# Nanobody edits against a bacterial YCII-related domain-containing protein

The target is a bacterial YCII-related domain-containing protein: MIKYLVLAMRTPAWSDAAIEPHRQWLAAVREAGQLDCTGRFPDGSGGAYVVLAENLDAARELVFTDPIHTSGASDLTIYEWEITG

The starting nanobody, numbered sequentially rather than by an antibody scheme, is: QLQLVESGGGLVQAGGSLRLSCTASGRTDAMGWFRQGPGKEREFVALILSGSGNTYYADSVKGRFTISRDNAKNTLYLQMNSLKSEDTAVYYCAAFRYSEGGEQYPQYWGKGTRVTVSS

This is the structural model for those sequences.
């Protein structure tokens, strides 16, 4: 599977109510063996996580179900990511 | 507009079982179940992807709940076994449709079906 870097940047519609559903979703993706790592930006602008998927369409199919996005709290951008270090 | 109709909620004793259904009026790329308990925020329960068929579960329900889908009927199911009082909530069906190009897209929600688990 390929790694996809997902940037989750907060929108003006951000709500803390999205945090717990997002964490639960991440845990489910991790349990499925499809979550490499997660992180937050300390300035509060958002965070990022890395998922494993067969291709970009598969990554989108999964990632756009994330409650951080579906609630309107964050916009997601997805990059195919080759690890060099 | 995609329409979602849930059914199957009710009152059940702890340790019992229920099956929820949700029928979609059209194509979906993913479907899932969320729930909102008394005085709580809406929380993720389970998800199934329409393409791959892959399933994902919240830790609190893993091993007890099974999500499945009948593609011919556009119907999503949640089989809930070994129910606990903590499972008492309104359960919402959610569906996701993506346009070509993978832009952000509206999520669709049913009106919910109430599940009450008594001790």
């Amino acid at each position: 599977m390929i790694k996809y870097l997902v940037l989750a940047m907060r929108t003006p519609a951000w709500s803390d109510a999205a945090i717990e559903p997002h964490r639960q979703w991440l845990a489910a993706v991790r349990e499925a063996g499809q979550l490499d790592c997660t992180g937050r930006f300390p300035d509060g602008s958002g965070g990022a996580y890395v998922v494993l998927a067969e291709n970009l369409d598969a990554a989108r199919e999964l990632v756009f179900t994330d409650p951080i996005h579906t609630s309107g709290a964050s916009d997601l951008t997805i990059y195919e990511w080759e690890i060099t270090g | 507009q995609l329409q979602l109709v849930e059914s199957g909620g009710g009152l059940v004793q702890a340790g019992g079982s229920l099956r929820l259904s949700c029928t979609a009026s059209g194509r979906t790329d993913a479907m899932g179940w969320f729930r909102q308990g008394p005085g709580k925020e809406r929380e993720f329960v389970a998800l199934i992807l329409s393409g791959s068929g892959n399933t994902y579960y919240a830790d609190s329900v893993k091993g007890r709940f099974t999500i499945s889908r009948d593609n011919a009927k556009n119907t999503l199911y949640l089989q809930m076994n070994s129910l606990k009082s903590e499972d008492t909530a309104v359960y919402y069906c959610a569906a996701f449709r993506y346009s070509e190009g993978g832009e952000q897209y509206p999520q669709y929600w049913g009106k919910g079906t109430r599940v009450t688990v008594s001790s």

All structures and binding effects described here are computed predictions, not measurements.

## The CDR3 loop

Round 1 makes the edit P106Y, a probable improvement in binding. Neither proline nor tyrosine at this CDR3 position keeps a steady contact with the target. Elsewhere, binder Gly101 gains a backbone hydrogen bond to target Arg60, while binder Phe34 loses its contact with target Pro67. Removing the rigid proline may let the loop settle differently. The edit is carried forward.

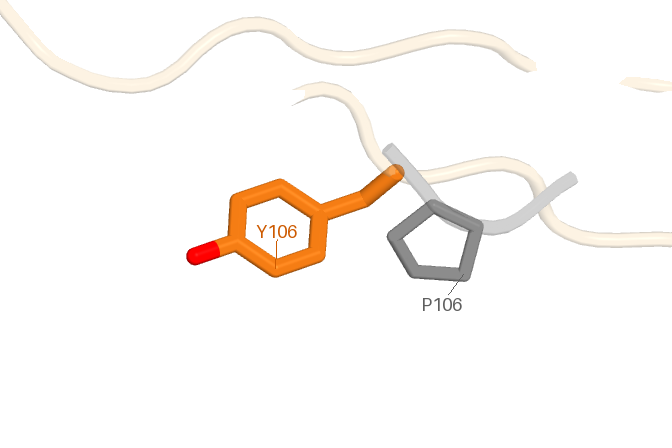
P106Y, with the old side chain gray and the new one orange; target residues, blue in close-ups, are too distant to appear here. Here and below, any dashes link polar atoms that lie close in one sampled model; some don't hold up in repeat predictions, and the text doesn't count them.

In round 2, the predicted affinity of the F96Y variant comes out about even with the best design so far. Tyrosine rests against target Thr65 and Thr70 as phenylalanine does. Binder Ser52 gains a backbone hydrogen bond to target Glu61, and binder Gln107 loses its bond to the Thr70 backbone. The added hydroxyl brings no net benefit, and Phe96 stays.

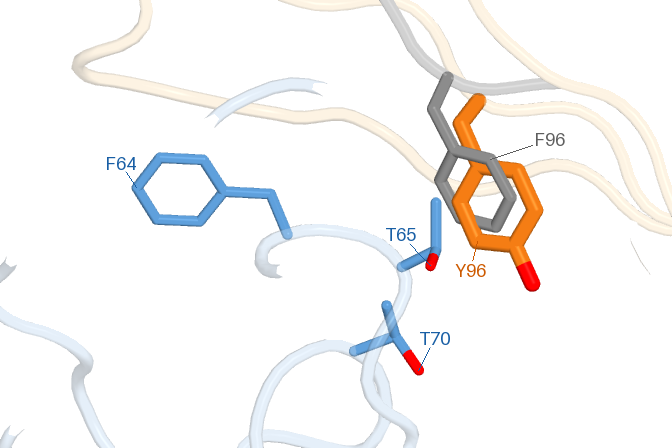
F96Y beside target Phe64, Thr65 and Thr70.

Following Q107D in round 3, the target is expected to be bound less well. Binder Gln107 lies against target Thr70 and hydrogen-bonds to its backbone, whereas the shorter, charged aspartate only grazes it. The bond from binder Gly101 to target Arg60 also disappears. Either loss may contribute, and glutamine is retained.

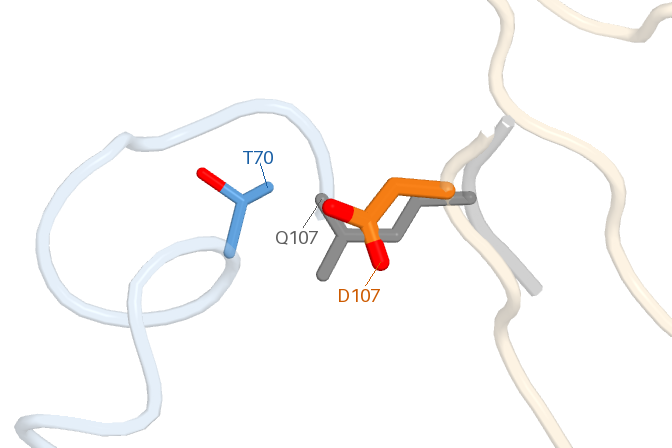
Q107D beside target Thr70.

## Aromatic contacts and the surface around target Thr70

After Y56M in round 4, the predicted affinity is far lower. Binder Tyr56, next to CDR2, touches target Ala28, Val29, Ala32 and Leu62, all in helices, and both contacts and hydrogen-bonds to the target's loop residue Gln34. The methionine variant cannot be placed reliably on the target and is dropped. A flexible chain probably cannot replace a ring that covers a nonpolar patch and also offers a polar tip.

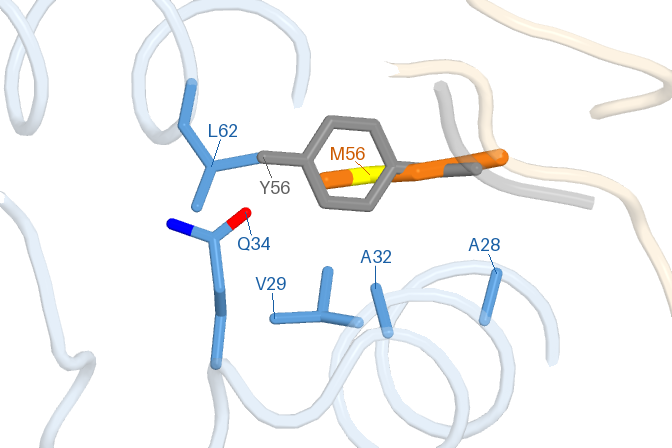
Y56M among target Ala28, Val29, Ala32, Gln34 and Leu62.

Round 5 evaluates Y105I, and the result is modelled as a much looser binder than the best design so far. Binder Tyr105 lies against target Phe64, while the isoleucine variant has no dependable bound structure. The pairing of two aromatic side chains may be what matters, and Tyr105 remains.

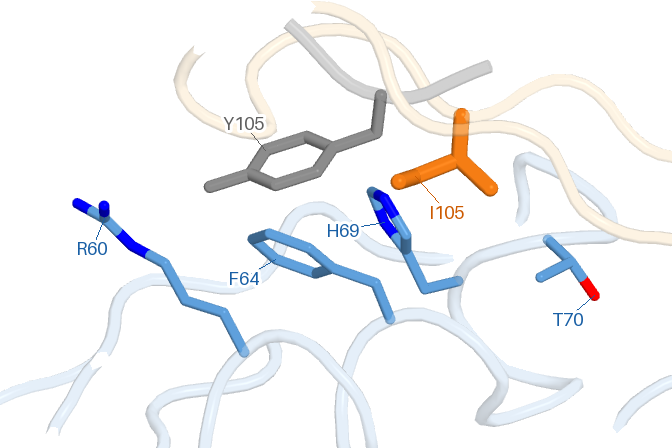
Y105I with target Arg60, Phe64, His69 and Thr70.

F96I, in round 6, is a probable impairment, and a large one. The binder's phenyl ring spans target Thr65 and Thr70, but with isoleucine the binding mode becomes uncertain. Hydrophobicity alone seems insufficient here, and the edit is discarded.

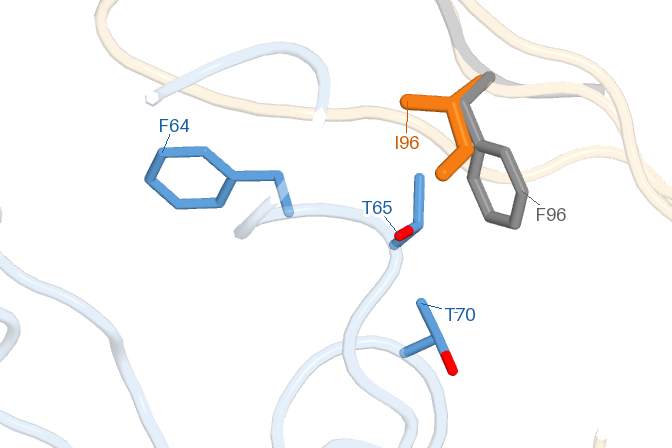
F96I laid onto the earlier design's pose, with target Phe64, Thr65 and Thr70.

In round 7, the computed affinity of the Q107Y variant falls behind that of the best design so far. Tyrosine still touches target Thr70 and adds packing and a hydrogen bond with target His69, while binder Phe34 regains target Pro67. However, the bond to the Thr70 backbone is lost, as is the one from binder Gly101 to target Arg60. The bulkier residue may shift CDR3 at a cost its new contacts do not repay. Gln107 stays.

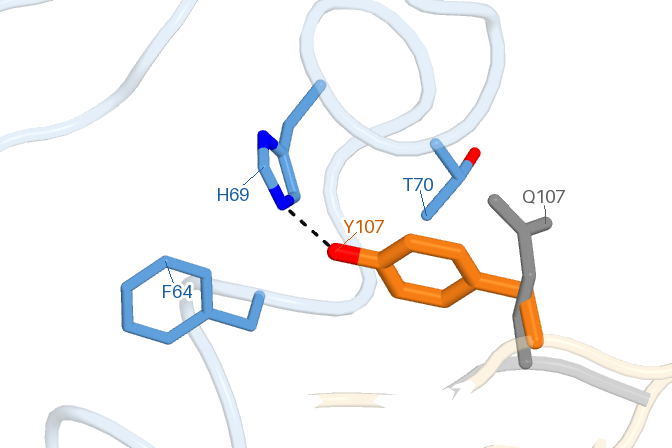
Q107Y with target Phe64, His69 and Thr70.

Following Y56L in round 8, the target is predicted to be bound far more weakly. Leucine could in principle suit the nonpolar patch around target Val29 and Leu62, yet no reliable complex emerges. Like methionine, it lacks both the ring and the hydroxyl, so their contributions cannot be separated. Tyr56 is kept.

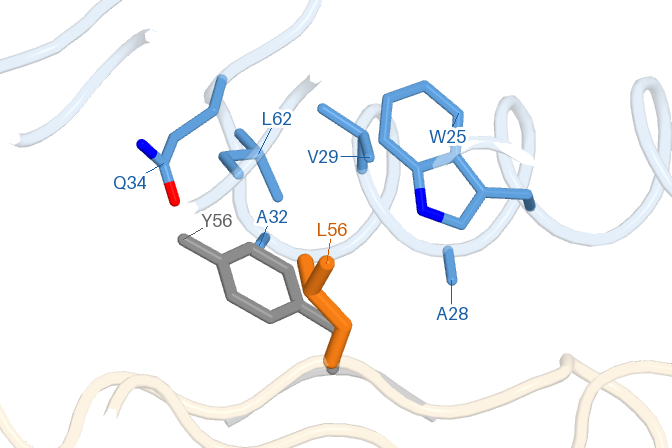
Y56L laid onto the earlier design's pose, with target Trp25, Ala28, Val29, Ala32, Gln34 and Leu62.

After F96N in round 9, the modelled affinity is much lower. Asparagine could hydrogen-bond to threonines, but the variant finds no convincing placement and is set aside. Target Thr65 and Thr70 appear to serve as a packing surface for the binder's ring.

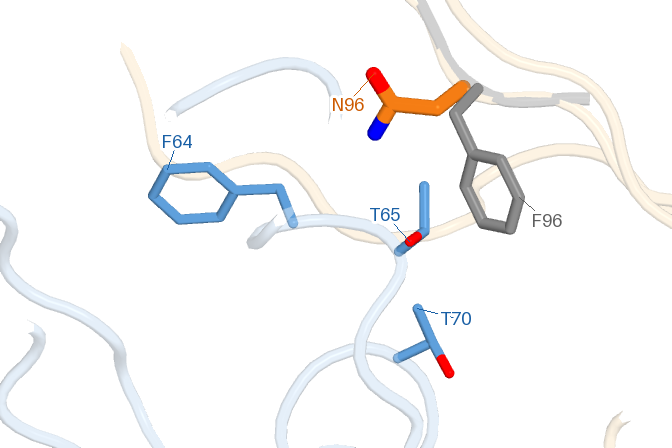
F96N superimposed on the earlier design's pose, near target Phe64, Thr65 and Thr70.

Round 10 tests F96T, which gives a far looser predicted binder. Its position on the target is again uncertain, so Phe96 remains. Nonpolar and polar replacements fare alike, suggesting that covering target Thr65 and Thr70 takes the breadth of an aromatic ring.

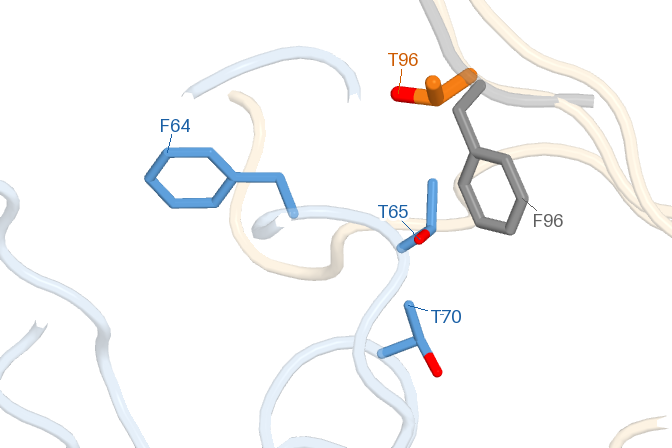
F96T superimposed on the earlier design's pose, near target Phe64, Thr65 and Thr70.

## The surface around target Glu61 and Thr65

Round 11 brings D29Y, a probable improvement. Binder Asp29, in CDR1, places a negative charge near target Glu61. Tyrosine makes no steady contact of its own, but binder Ser50 gains backbone and side-chain hydrogen bonds to Glu61. Relief of charge repulsion is plausibly part of the gain. The edit is carried forward with P106Y.

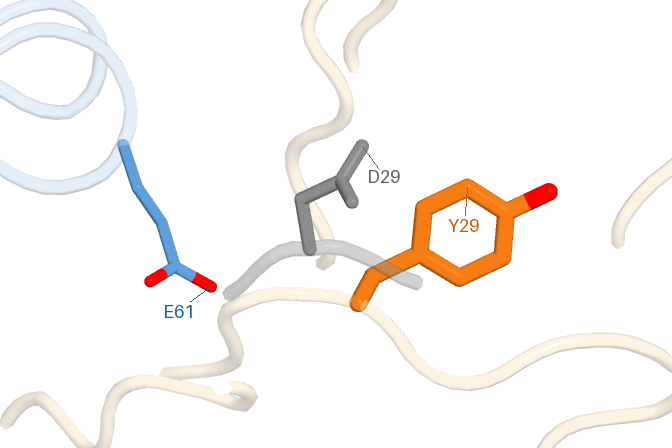
D29Y near target Glu61.

In round 12, F96Y is tried on this updated design, and its predicted affinity comes out far behind. Phenylalanine still contacts target Thr65 and Thr70, but the tyrosine variant now lacks a trustworthy bound structure. The contacts do not explain the difference from round 2, although the outcome suggests that tolerance of the hydroxyl depends on the rest of the binder. Phe96 stays.

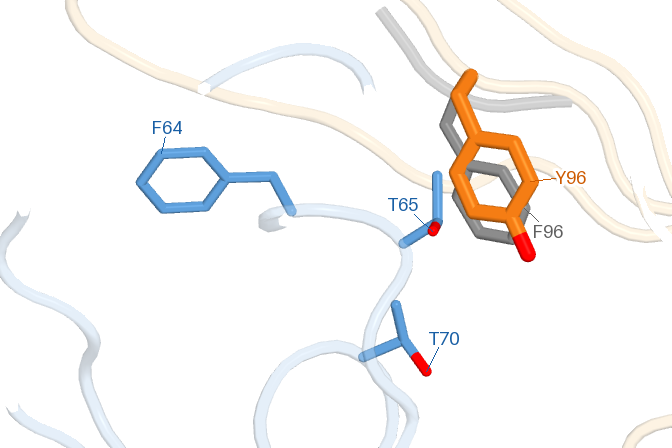
F96Y laid onto the earlier design's pose, with target Phe64, Thr65 and Thr70.

Following L49N in round 13, the target is expected to be bound much less well. Binder Leu49 sits against target Glu61 and Leu62, whereas the asparagine variant cannot be positioned with confidence. A polar amide is probably a poor substitute for that nonpolar contact, and leucine is retained.

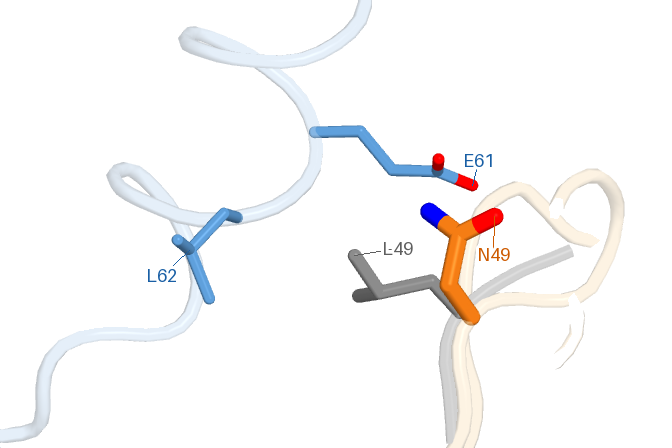
L49N laid onto the earlier design's pose, with target Glu61 and Leu62.

After Y98R in round 14, the predicted affinity is far higher. Before the edit, binder Tyr98 leans on target Arg60. Arginine instead forms salt bridges with target Asp57 and Glu61, about one helical turn apart, and this charge pairing likely drives the gain.

The surrounding contacts rearrange too. Binder Tyr29 now meets target Glu61, and binder Tyr105 extends onto target Arg60 and Glu61. Binder Leu49 loses its contacts with target Glu61 and Leu62, and binder Ser50 loses its backbone bond to Glu61. The edit joins the best design so far.

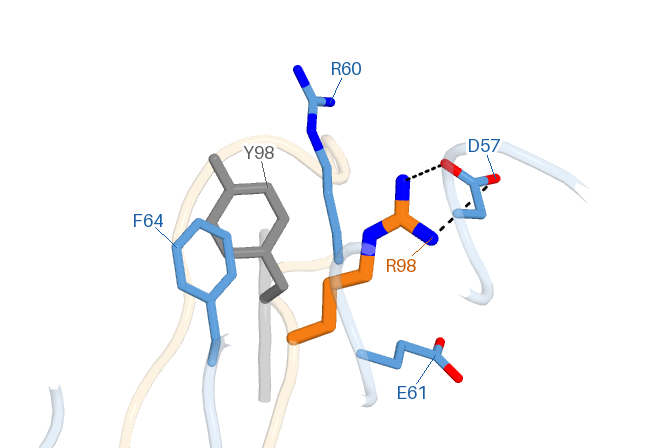
Y98R with target Asp57, Arg60, Glu61 and Phe64.

Round 15 evaluates Y29N, and the variant is computed to bind far more loosely. Binder Tyr29 rests on target Glu61, which asparagine hardly reaches. Binder Arg98 loses its salt bridge to Glu61 and binder Glu43 its packing with target Gln24, although binder Leu49 recovers its contacts. Since asparagine is also neutral, avoiding negative charge is apparently not enough: the ring may help hold Glu61 toward Arg98. Tyr29 stays.

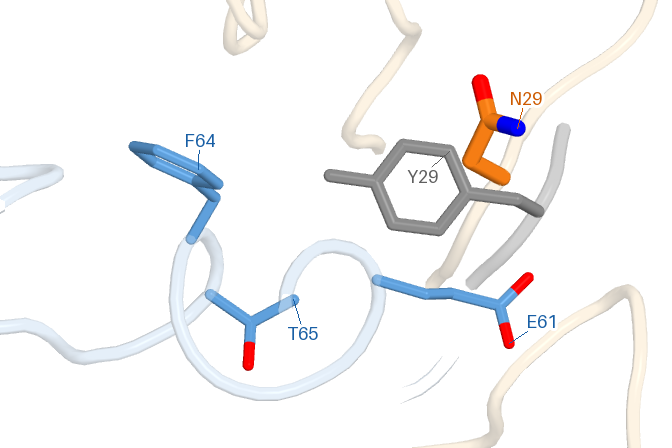
Y29N with target Glu61, Phe64 and Thr65.

L47N, in round 16, is a probable impairment of large size. Binder Leu47 packs against target Thr65, and asparagine exchanges that packing for a hydrogen bond. Binder Tyr29 also gains a bond to the backbone of target Phe64. These bonds presumably fail to offset the lost nonpolar contact and the cost of taking an amide out of water. Leucine is kept.

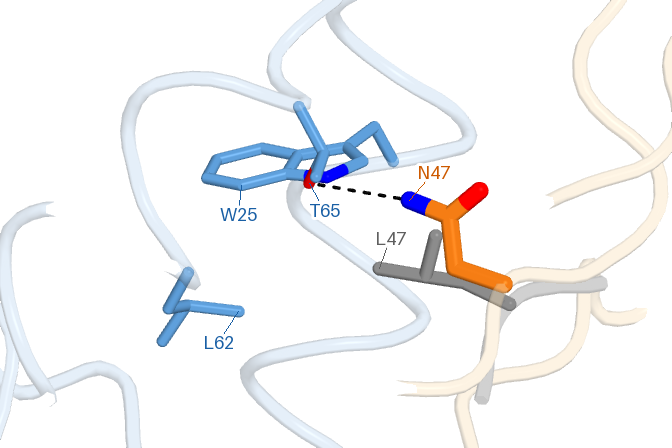
L47N with target Trp25, Leu62 and Thr65.

## The CDR3 contact with target Thr70

In round 17, the predicted affinity of the Q107N variant is about level with the best design so far. Asparagine keeps the packing against target Thr70 without the hydrogen bond to its backbone. That bond therefore seems dispensable here, and its loss alone is unlikely to explain the aspartate and tyrosine results. Gln107 remains.

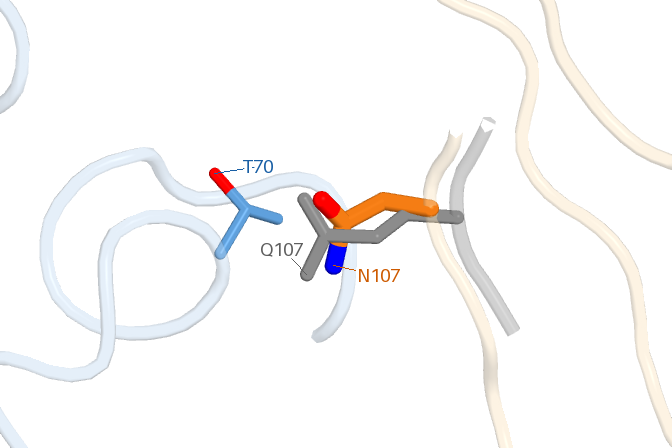
Q107N beside target Thr70.

## The whole interface

The best design overall carries D29Y+Y98R+P106Y. It is predicted to bind far better than the starting nanobody, and its interface is modelled with confidence.

Its sequence is: QLQLVESGGGLVQAGGSLRLSCTASGRTYAMGWFRQGPGKEREFVALILSGSGNTYYADSVKGRFTISRDNAKNTLYLQMNSLKSEDTAVYYCAAFRRSEGGEQYYQYWGKGTRVTVSS

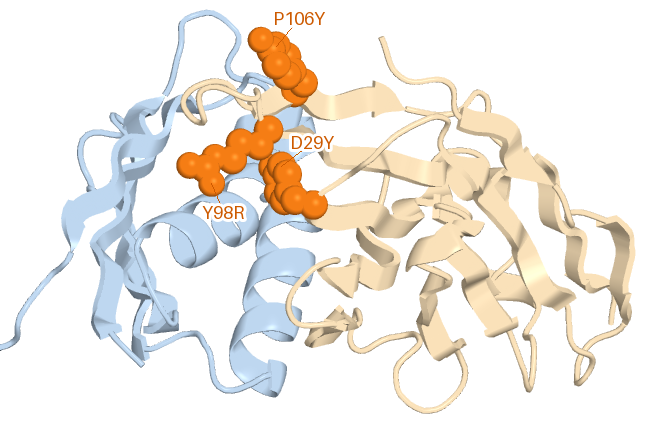
The final complex, with the target pale blue, the binder pale orange and the side chains changed by D29Y+Y98R+P106Y as orange spheres.

The predictions favor a binder that meets the target's acidic Asp57 and Glu61 with arginine at position 98, supported by tyrosine at 29. They also favor aromatic side chains at three other binder sites: Tyr56 on the nonpolar patch beside target Gln34, Phe96 across target Thr65 and Thr70, and Tyr105 against target Arg60, Glu61 and Phe64. In the binder, leucine is preferred to asparagine at 47 and 49, tyrosine to proline at 106, and a neutral amide suits 107. Binder Phe34, Glu41, Glu43 and Phe44, and the salt bridge from binder Lys62 to target Glu31, complete the modelled interface but are untested.

The predictions argue against aspartate near target Glu61, non-aromatic replacements for the rings at binder positions 29, 56, 96 and 105, a hydroxyl on the ring at 96, and trading the packing on target Thr65 for a hydrogen bond.